The target is the HicB-like antitoxin of toxin-antitoxin system domain-containing protein from Secundilactobacillus malefermentans.

Target sequence: MQNDMVSYPAVLTPLENDHFLISFPDIPGAFATAPCLSDAFSLAVDTLGSALLDRPNLPLPSDPPKNQFGPDGSLTILISVDLTHVA

Starting nanobody, numbered sequentially along the chain: QVQLQESGGGLVQAGGSLRLSCAASGSSIRNLIMGWYRQAPGKQRELVAHSERYVGPYYADSVKGRFTISRDNAKNTVYLQMNSLKPEDTAVYYCNALEVGPDPSYDDYWGQGTQVTVSS

Predicted starting complex, target first:
Amino acid sequence: MQNDMVSYPAVLTPLENDHFLISFPDIPGAFATAPCLSDAFSLAVDTLGSALLDRPNLPLPSDPPKNQFGPDGSLTILISVDLTHVA
Amino acid sequence: QVQLQESGGGLVQAGGSLRLSCAASGSSIRNLIMGWYRQAPGKQRELVAHSERYVGPYYADSVKGRFTISRDNAKNTVYLQMNSLKPEDTAVYYCNALEVGPDPSYDDYWGQGTQVTVSS
């Protein structure tokens, strides 16, 4: 099986009531919310895969920041999806 | 600027149903996280449901199986179908839109609220 993994930075931002906003700075419109941090990782994968299917071309991913923790309490992580499973 | 207008609140007997509507203007709901919150007197506002583009809807445990959030992109409108209503569902219900910015910022927009009163 050929691995066609693509990775994009995702930002997890705390919301009220302990939910998290998931956003992808390189992919406008790719966002979701999660009820807890443990759900955020799988929901981020789903969001990335679905958002990439909406687009004719893959956006160029940014490098992740040196410090994964933002001043607003956000966390930046790399999210990967296998393109062989999106067709 | 996103503007939200709720409708559909009212008085209903326990076991009854209501459908709330939230008409949005200023942005397409396809680009927004749409939600319903409620606040009963003397309580904190609580999330009831979210509707989002890429993941299925979220529901608070207290309403799961009874409430359904849906959207009509052509009318730029979000609905909350509330079935099997209980007196505990009595609250002001607020429509919320969360607009996600490019530098993972976001803005909240709120409607004025619509009263739902469930009598026993």

All structures and effects described here come from comparing computer-predicted complexes, and none is measured.

Trial 1, Tyr58→Leu/Pro104→Asp, ranks lower than the starting design. In CDR2, Tyr58 lies against the target's His19 and Pro35, whereas leucine reaches only Pro35. In CDR3, Asp104 keeps the proline's contact with target Val11, adds Pro25 and hydrogen-bonds to Ser23. Elsewhere, the binder's Arg45 gains a salt bridge to target Glu16. The lost ring at 58 may outweigh these gains, though the two substitutions cannot be separated.

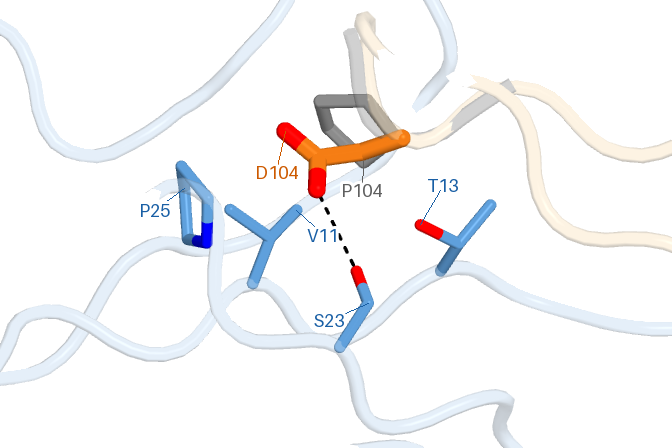
Pro104→Asp near target Val11, Thr13, Ser23 and Pro25, with the old side chain gray, the new one orange and target residues blue. Throughout, dashed lines are the polar contacts of just the one model drawn; the text counts only contacts that most of the models share.

Trial 2, Arg53→Tyr/Tyr106→Pro, is predicted to bind far worse than the start, and the nanobody can no longer be placed reliably. Arg53 in CDR2 forms a salt bridge with the target's Asp54, which neutral tyrosine cannot reproduce. Tyr106 in CDR3 covers Leu15 and Leu21 on the target's strands, probably beyond a proline's reach.

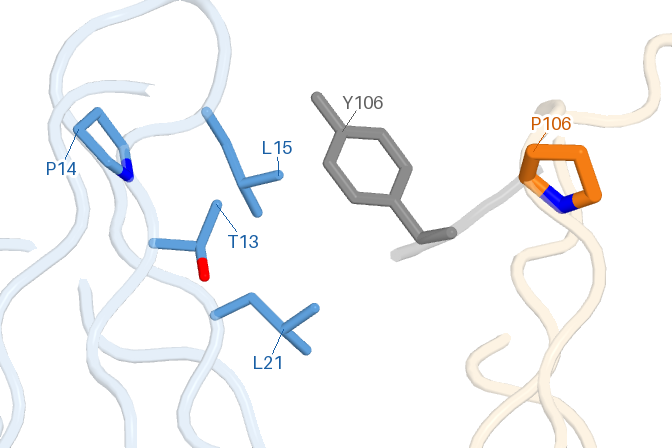
Tyr106→Pro laid onto the earlier pose, beside target Thr13, Leu15 and Leu21.

Trial 3, Tyr54→Gln/Tyr58→Trp/Tyr106→Ala, ranks much lower and leaves the binding mode uncertain. The binder's Tyr54 rests against target Ala30 and the helical residues Thr47, Ser50, Ala51 and Asp54, hydrogen-bonding to the last. Glutamine can hydrogen-bond but lacks the broad ring. Alanine offers the target's leucines little cover, and tryptophan may be too bulky beside His19 and Pro35.

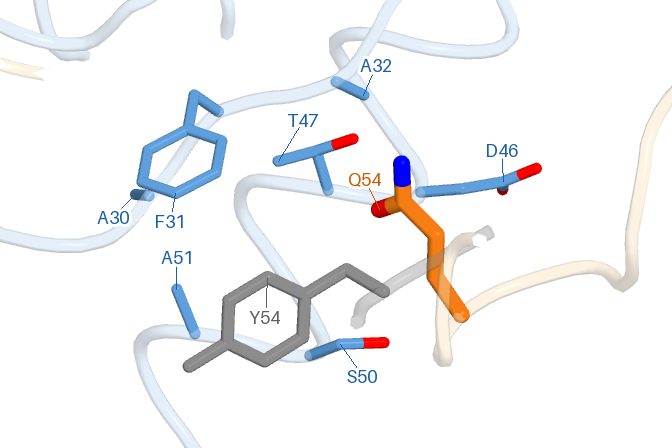
Tyr54→Gln laid onto the earlier pose, near target Ala30, Thr47, Ser50 and Ala51.

In trial 4, Tyr54→Ile/Pro102→Leu is predicted to destabilize the complex. Ile54 retains target Ala30 and Ala51 but gives up Thr47, Ser50 and Asp54, including the hydrogen bond. In CDR3, Leu102 meets target Pro28, where the proline only grazed Pro25. That contact apparently does not repay the reduced coverage of the helix.

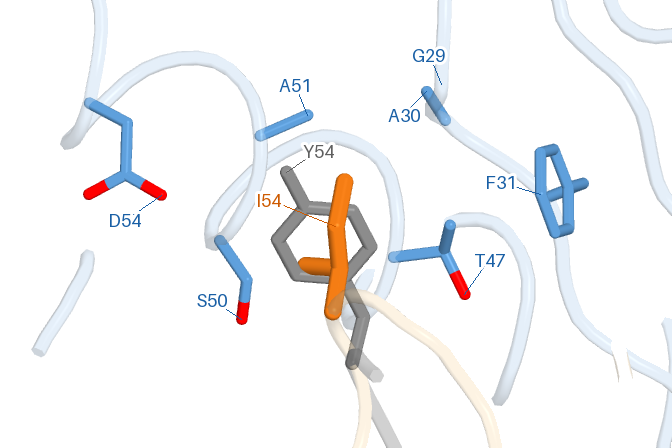
Tyr54→Ile among target Ala30, Thr47, Ser50, Ala51 and Asp54.

Trial 5, Asn31→Asp/Tyr58→Arg, falls far below the start in rank, with no dependable placement. Asn31 in CDR1 only brushes the target's Phe31, so it has little contact to lose. The likelier cause is the exchange of a flat ring against target His19 and Pro35 for a flexible, charged chain.

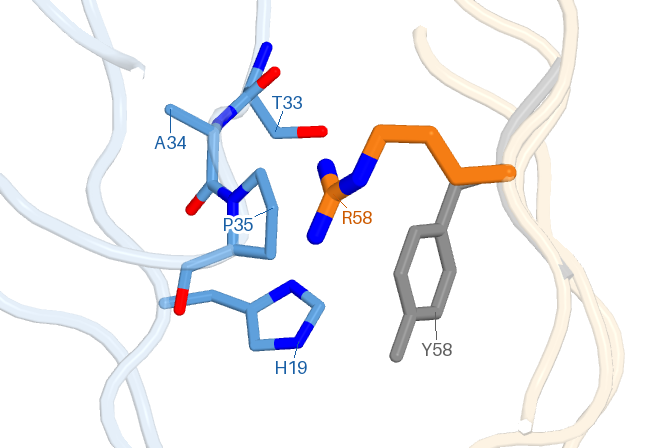
Tyr58→Arg laid onto the earlier pose, beside target His19 and Pro35.

Trial 6, Leu32→Ala/Val55→Ala/Tyr106→Gln, is predicted to destabilize the complex severely, and no clear arrangement emerges. Leu32 in CDR1 hardly meets target Phe31, but Val55 in CDR2 sits against Ala32 and Leu43, and Tyr106 shields Leu15 and Leu21. Smaller or more polar side chains probably leave both hydrophobic patches poorly covered.

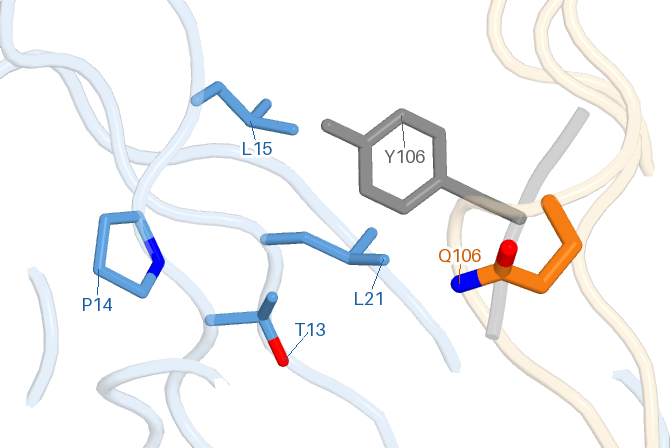
Tyr106→Gln laid onto the earlier pose, near target Thr13, Leu15 and Leu21.

Trial 7, Tyr54→Phe/Pro102→Lys, ranks far lower, with the nanobody's position unresolved. Phenylalanine keeps the ring but lacks the hydroxyl that can hydrogen-bond to target Asp54. Lysine adds charge and loop flexibility where proline skimmed target Pro25. Ile54 also lacks that hydrogen bond and was part of a milder setback, so the hydroxyl alone may not explain this one.

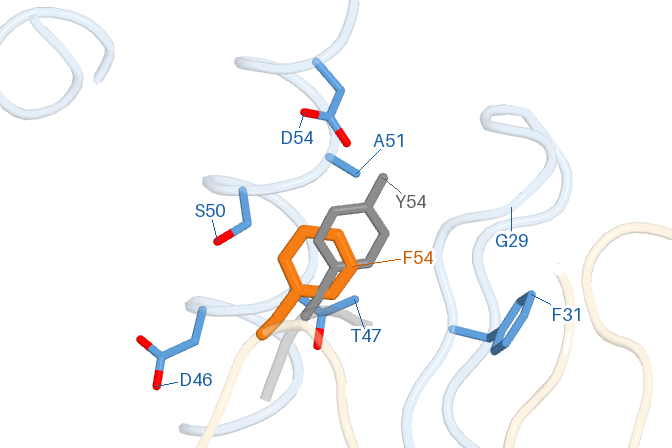
Tyr54→Phe laid onto the earlier pose, near target Thr47, Ser50, Ala51 and Asp54.

With Ile33→Leu/Arg53→Lys/Leu98→Phe, trial 8 is predicted to bind much worse and yields no trustworthy complex. Ile33 in CDR1 contacts target Phe31 and Thr33, Arg53 pairs with Asp54, and Leu98 in CDR3 fits against Leu15 and Leu21. Each substitution preserves hydrophobicity or charge, so shape and reach may matter at one or more of these positions.

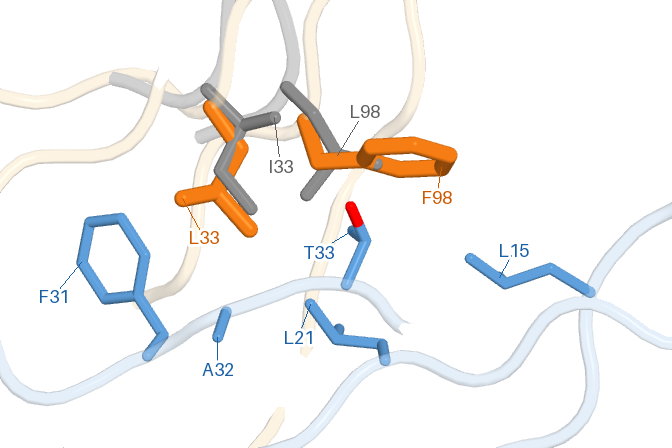
Ile33→Leu and Leu98→Phe with target Leu15, Leu21, Phe31 and Thr33.

Trial 9, Tyr58→Phe/Val100→Pro/Pro104→Gly, ranks higher and becomes the best design so far. Phe58 keeps target His19 and Pro35, suggesting that the ring serves without its hydroxyl. In CDR3, Pro100 retains the valine's contacts with Leu21 and Phe31. Gly104 trades contact with Val11 for a backbone hydrogen bond to target Thr13, which the binder's Tyr106 now also touches. Glycine's flexibility may let the loop settle against this strand, but the three substitutions share the credit and all carry forward.

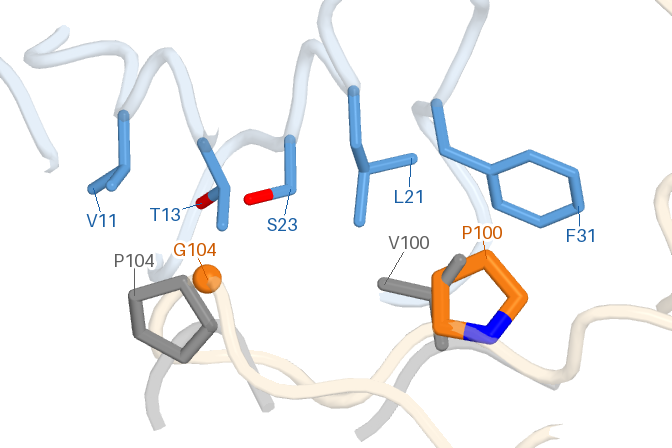
Pro104→Gly and Val100→Pro near target Val11, Thr13, Leu21 and Phe31.

Trial 10, Glu52→Tyr/Tyr54→Asn/Tyr106→Val, ranks far below that new best, and its placement is unreliable. Glu52 in CDR2 lies against target Ala32 and Thr33, hydrogen-bonding to both the backbone and side chain of Thr33. Tyrosine is unlikely to copy that geometry. Asparagine and valine also remove the rings covering the target's helix and its Thr13, Leu15 and Leu21 patch.

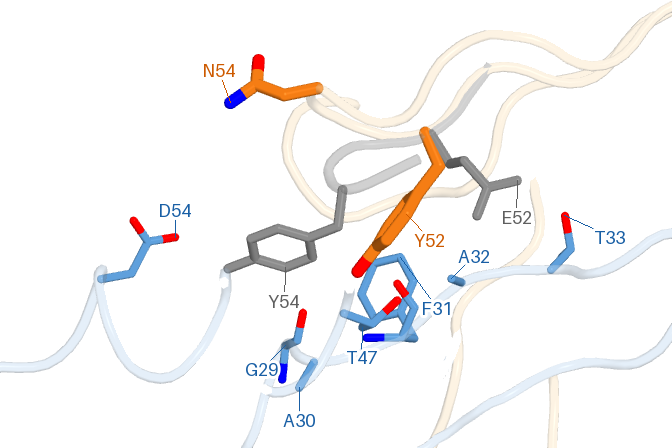
Tyr54→Asn and Glu52→Tyr laid onto the earlier pose, near target Ala32, Thr33, Thr47 and Asp54.

In trial 11, Leu32→Phe/Gly101→Pro/Pro102→Ala is predicted to destabilize the complex greatly. Phe32 remains as marginal as the leucine. Pro101 gains a contact with target Phe31 that glycine lacked, while Ala102 loses the faint touch on Pro25. Elsewhere, the binder's Leu98 leaves target Leu15 and Leu21, and Tyr106 leaves Thr13. Shifting the proline plausibly reshapes CDR3 at the expense of more useful contacts.

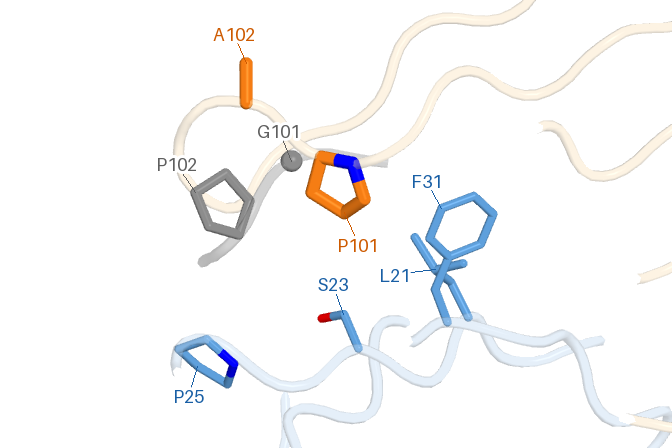
Gly101→Pro and Pro102→Ala near target Leu21, Ser23, Pro25 and Phe31.

Trial 12, Ile33→Val/Asp108→Arg, is predicted to bind better, and both substitutions are kept. Val33 is smaller than isoleucine but similarly branched, and it still meets target Phe31 and Thr33. Asp108 in CDR3 has no lasting target contact, whereas arginine forms a salt bridge with Glu16. Reversing the charge near this acidic residue is the likelier source of the gain, although it is not tested alone.

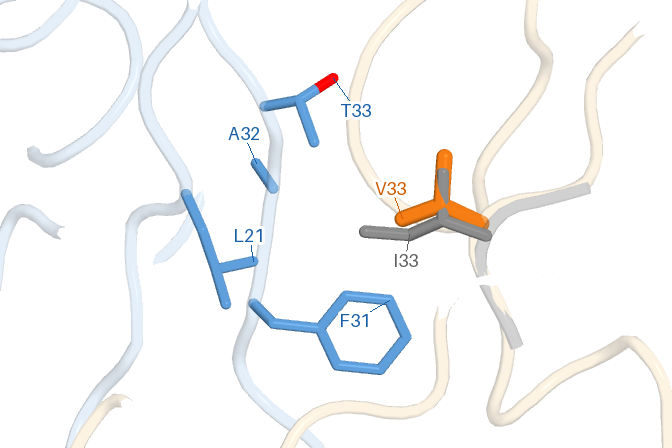
Ile33→Val beside target Leu21, Phe31, Ala32 and Thr33.

Trial 13, Asn31→Asp/His50→Ser/Val55→Leu, is predicted to stabilize the complex further and becomes the best design so far. Asp31, like the asparagine, only skims target Phe31. In CDR2, Ser50 gives up the histidine's hydrogen bond to target Thr33, while Leu55 keeps Ala32 and Leu43. Leucine may fill that hydrophobic space more fully, but the contacts do not explain the gain. The presence of Asp31 here supports Arg58 as the main problem in trial 5.

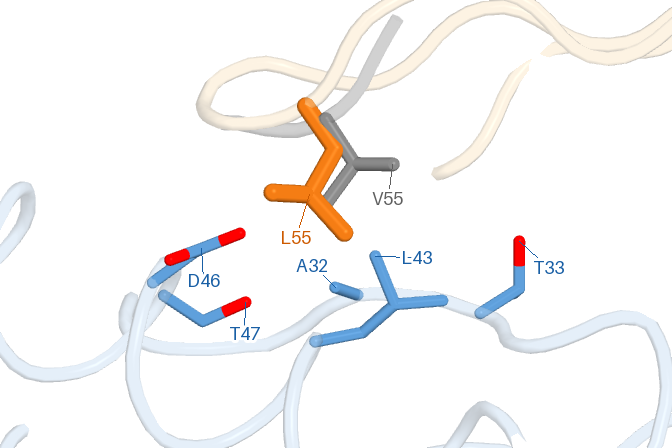
Val55→Leu near target Ala32, Leu43, Asp46 and Thr47.

Trial 14, Asp31→Ile/Tyr106→Met, ranks much lower, with no convincing binding mode. The binder's residue 31 is peripheral, whereas Tyr106 spans target Thr13, Leu15 and Leu21. Methionine is hydrophobic but narrow and flexible, so this patch may need a broad ring.

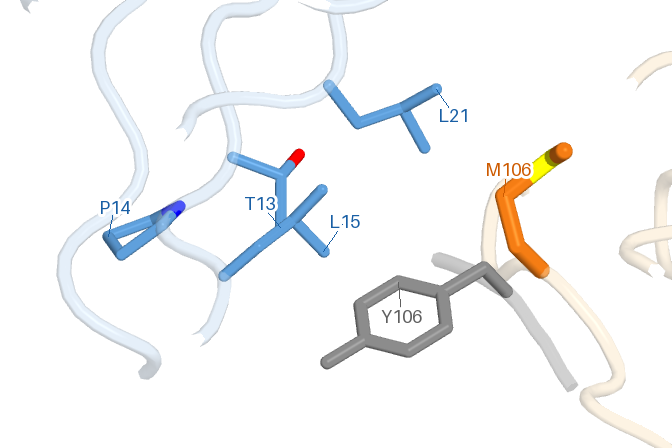
Tyr106→Met laid onto the earlier pose, beside target Thr13, Leu15 and Leu21.

Trial 15, Asp31→Glu/Leu98→Arg/Gly104→Leu, is predicted to bind far worse and cannot be positioned with confidence. Glutamate is a mild change at the edge of the interface. Arginine, however, brings a charge to the site facing target Leu15 and Leu21, and leucine at 104 may hinder the backbone's approach to Thr13.

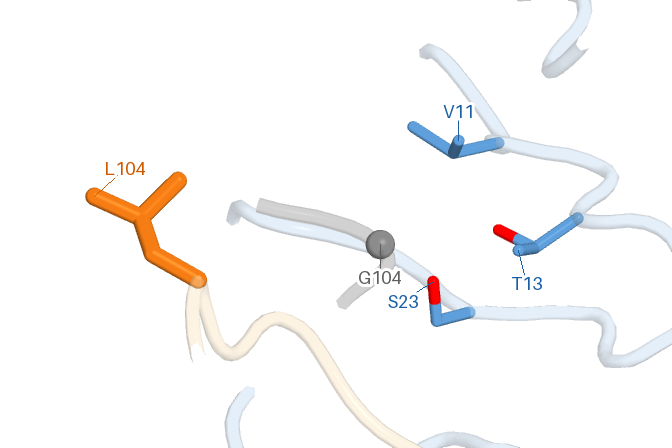
Gly104→Leu laid onto the earlier pose, near target Val11, Thr13 and Ser23.

Trial 16, Leu55→Phe/Pro100→Arg, drops far in rank and leaves the complex poorly defined. Phenylalanine may overfill the space at target Ala32 and Leu43, which accommodates valine or leucine. Arginine replaces the compact, nonpolar proline lying against target Phe31 and loosens the loop. Either change could be responsible.

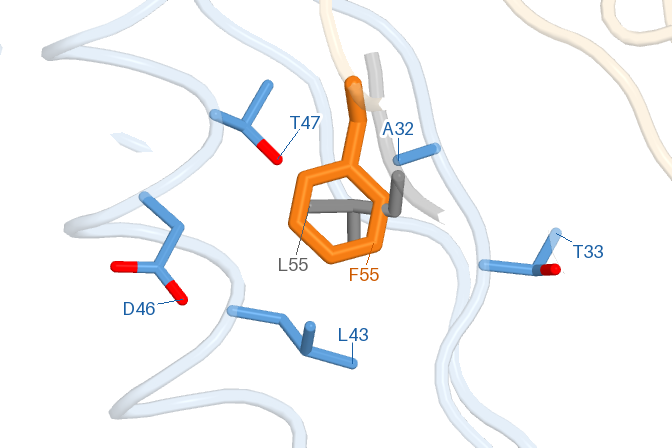
Leu55→Phe beside target Ala32, Thr33, Leu43 and Thr47.

The best design overall comes from trial 13. It ranks far higher than the start, has a confidently predicted interface, and carries Asn31→Asp/Ile33→Val/His50→Ser/Val55→Leu/Tyr58→Phe/Val100→Pro/Pro104→Gly/Asp108→Arg.

Final sequence: QVQLQESGGGLVQAGGSLRLSCAASGSSIRDLVMGWYRQAPGKQRELVASSERYLGPFYADSVKGRFTISRDNAKNTVYLQMNSLKPEDTAVYYCNALEPGPDGSYDRYWGQGTQVTVSS

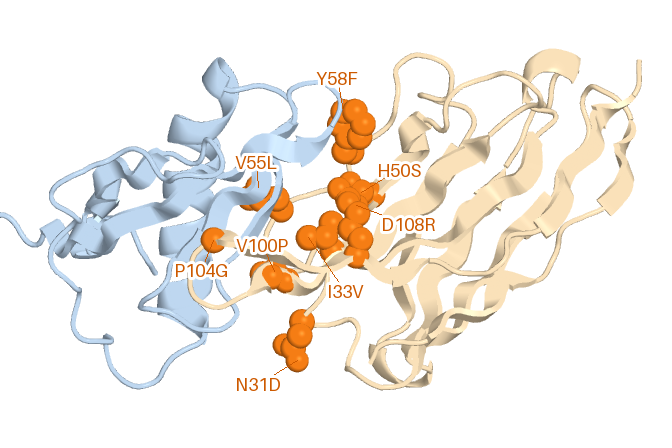
The final complex, with the target pale blue, the binder pale orange and the side chains that differ from the start as orange spheres.

Because every trial combines substitutions, the preferences at individual positions are inferences. In CDR2, the predictions favor Glu52 hydrogen-bonding to target Thr33, and Arg53 and Tyr54 both engaging target Asp54, with the tyrosine ring along the helix. They also favor a medium aliphatic side chain at binder position 55 against Ala32 and Leu43, and phenylalanine or tyrosine at 58 against His19 and Pro35. In CDR1, valine or isoleucine at 33 suits target Phe31 and Thr33.

In CDR3, the predictions favor Leu98 and Tyr106 over the target's Leu15 and Leu21, a compact nonpolar residue at 100 against Phe31, glycine at 104 with its backbone bonded to Thr13, and arginine at 108 opposite Glu16. They weigh against replacing Tyr54 or Tyr106, putting charges or oversized rings on the hydrophobic patches, and rearranging the binder's Gly101 and Pro102.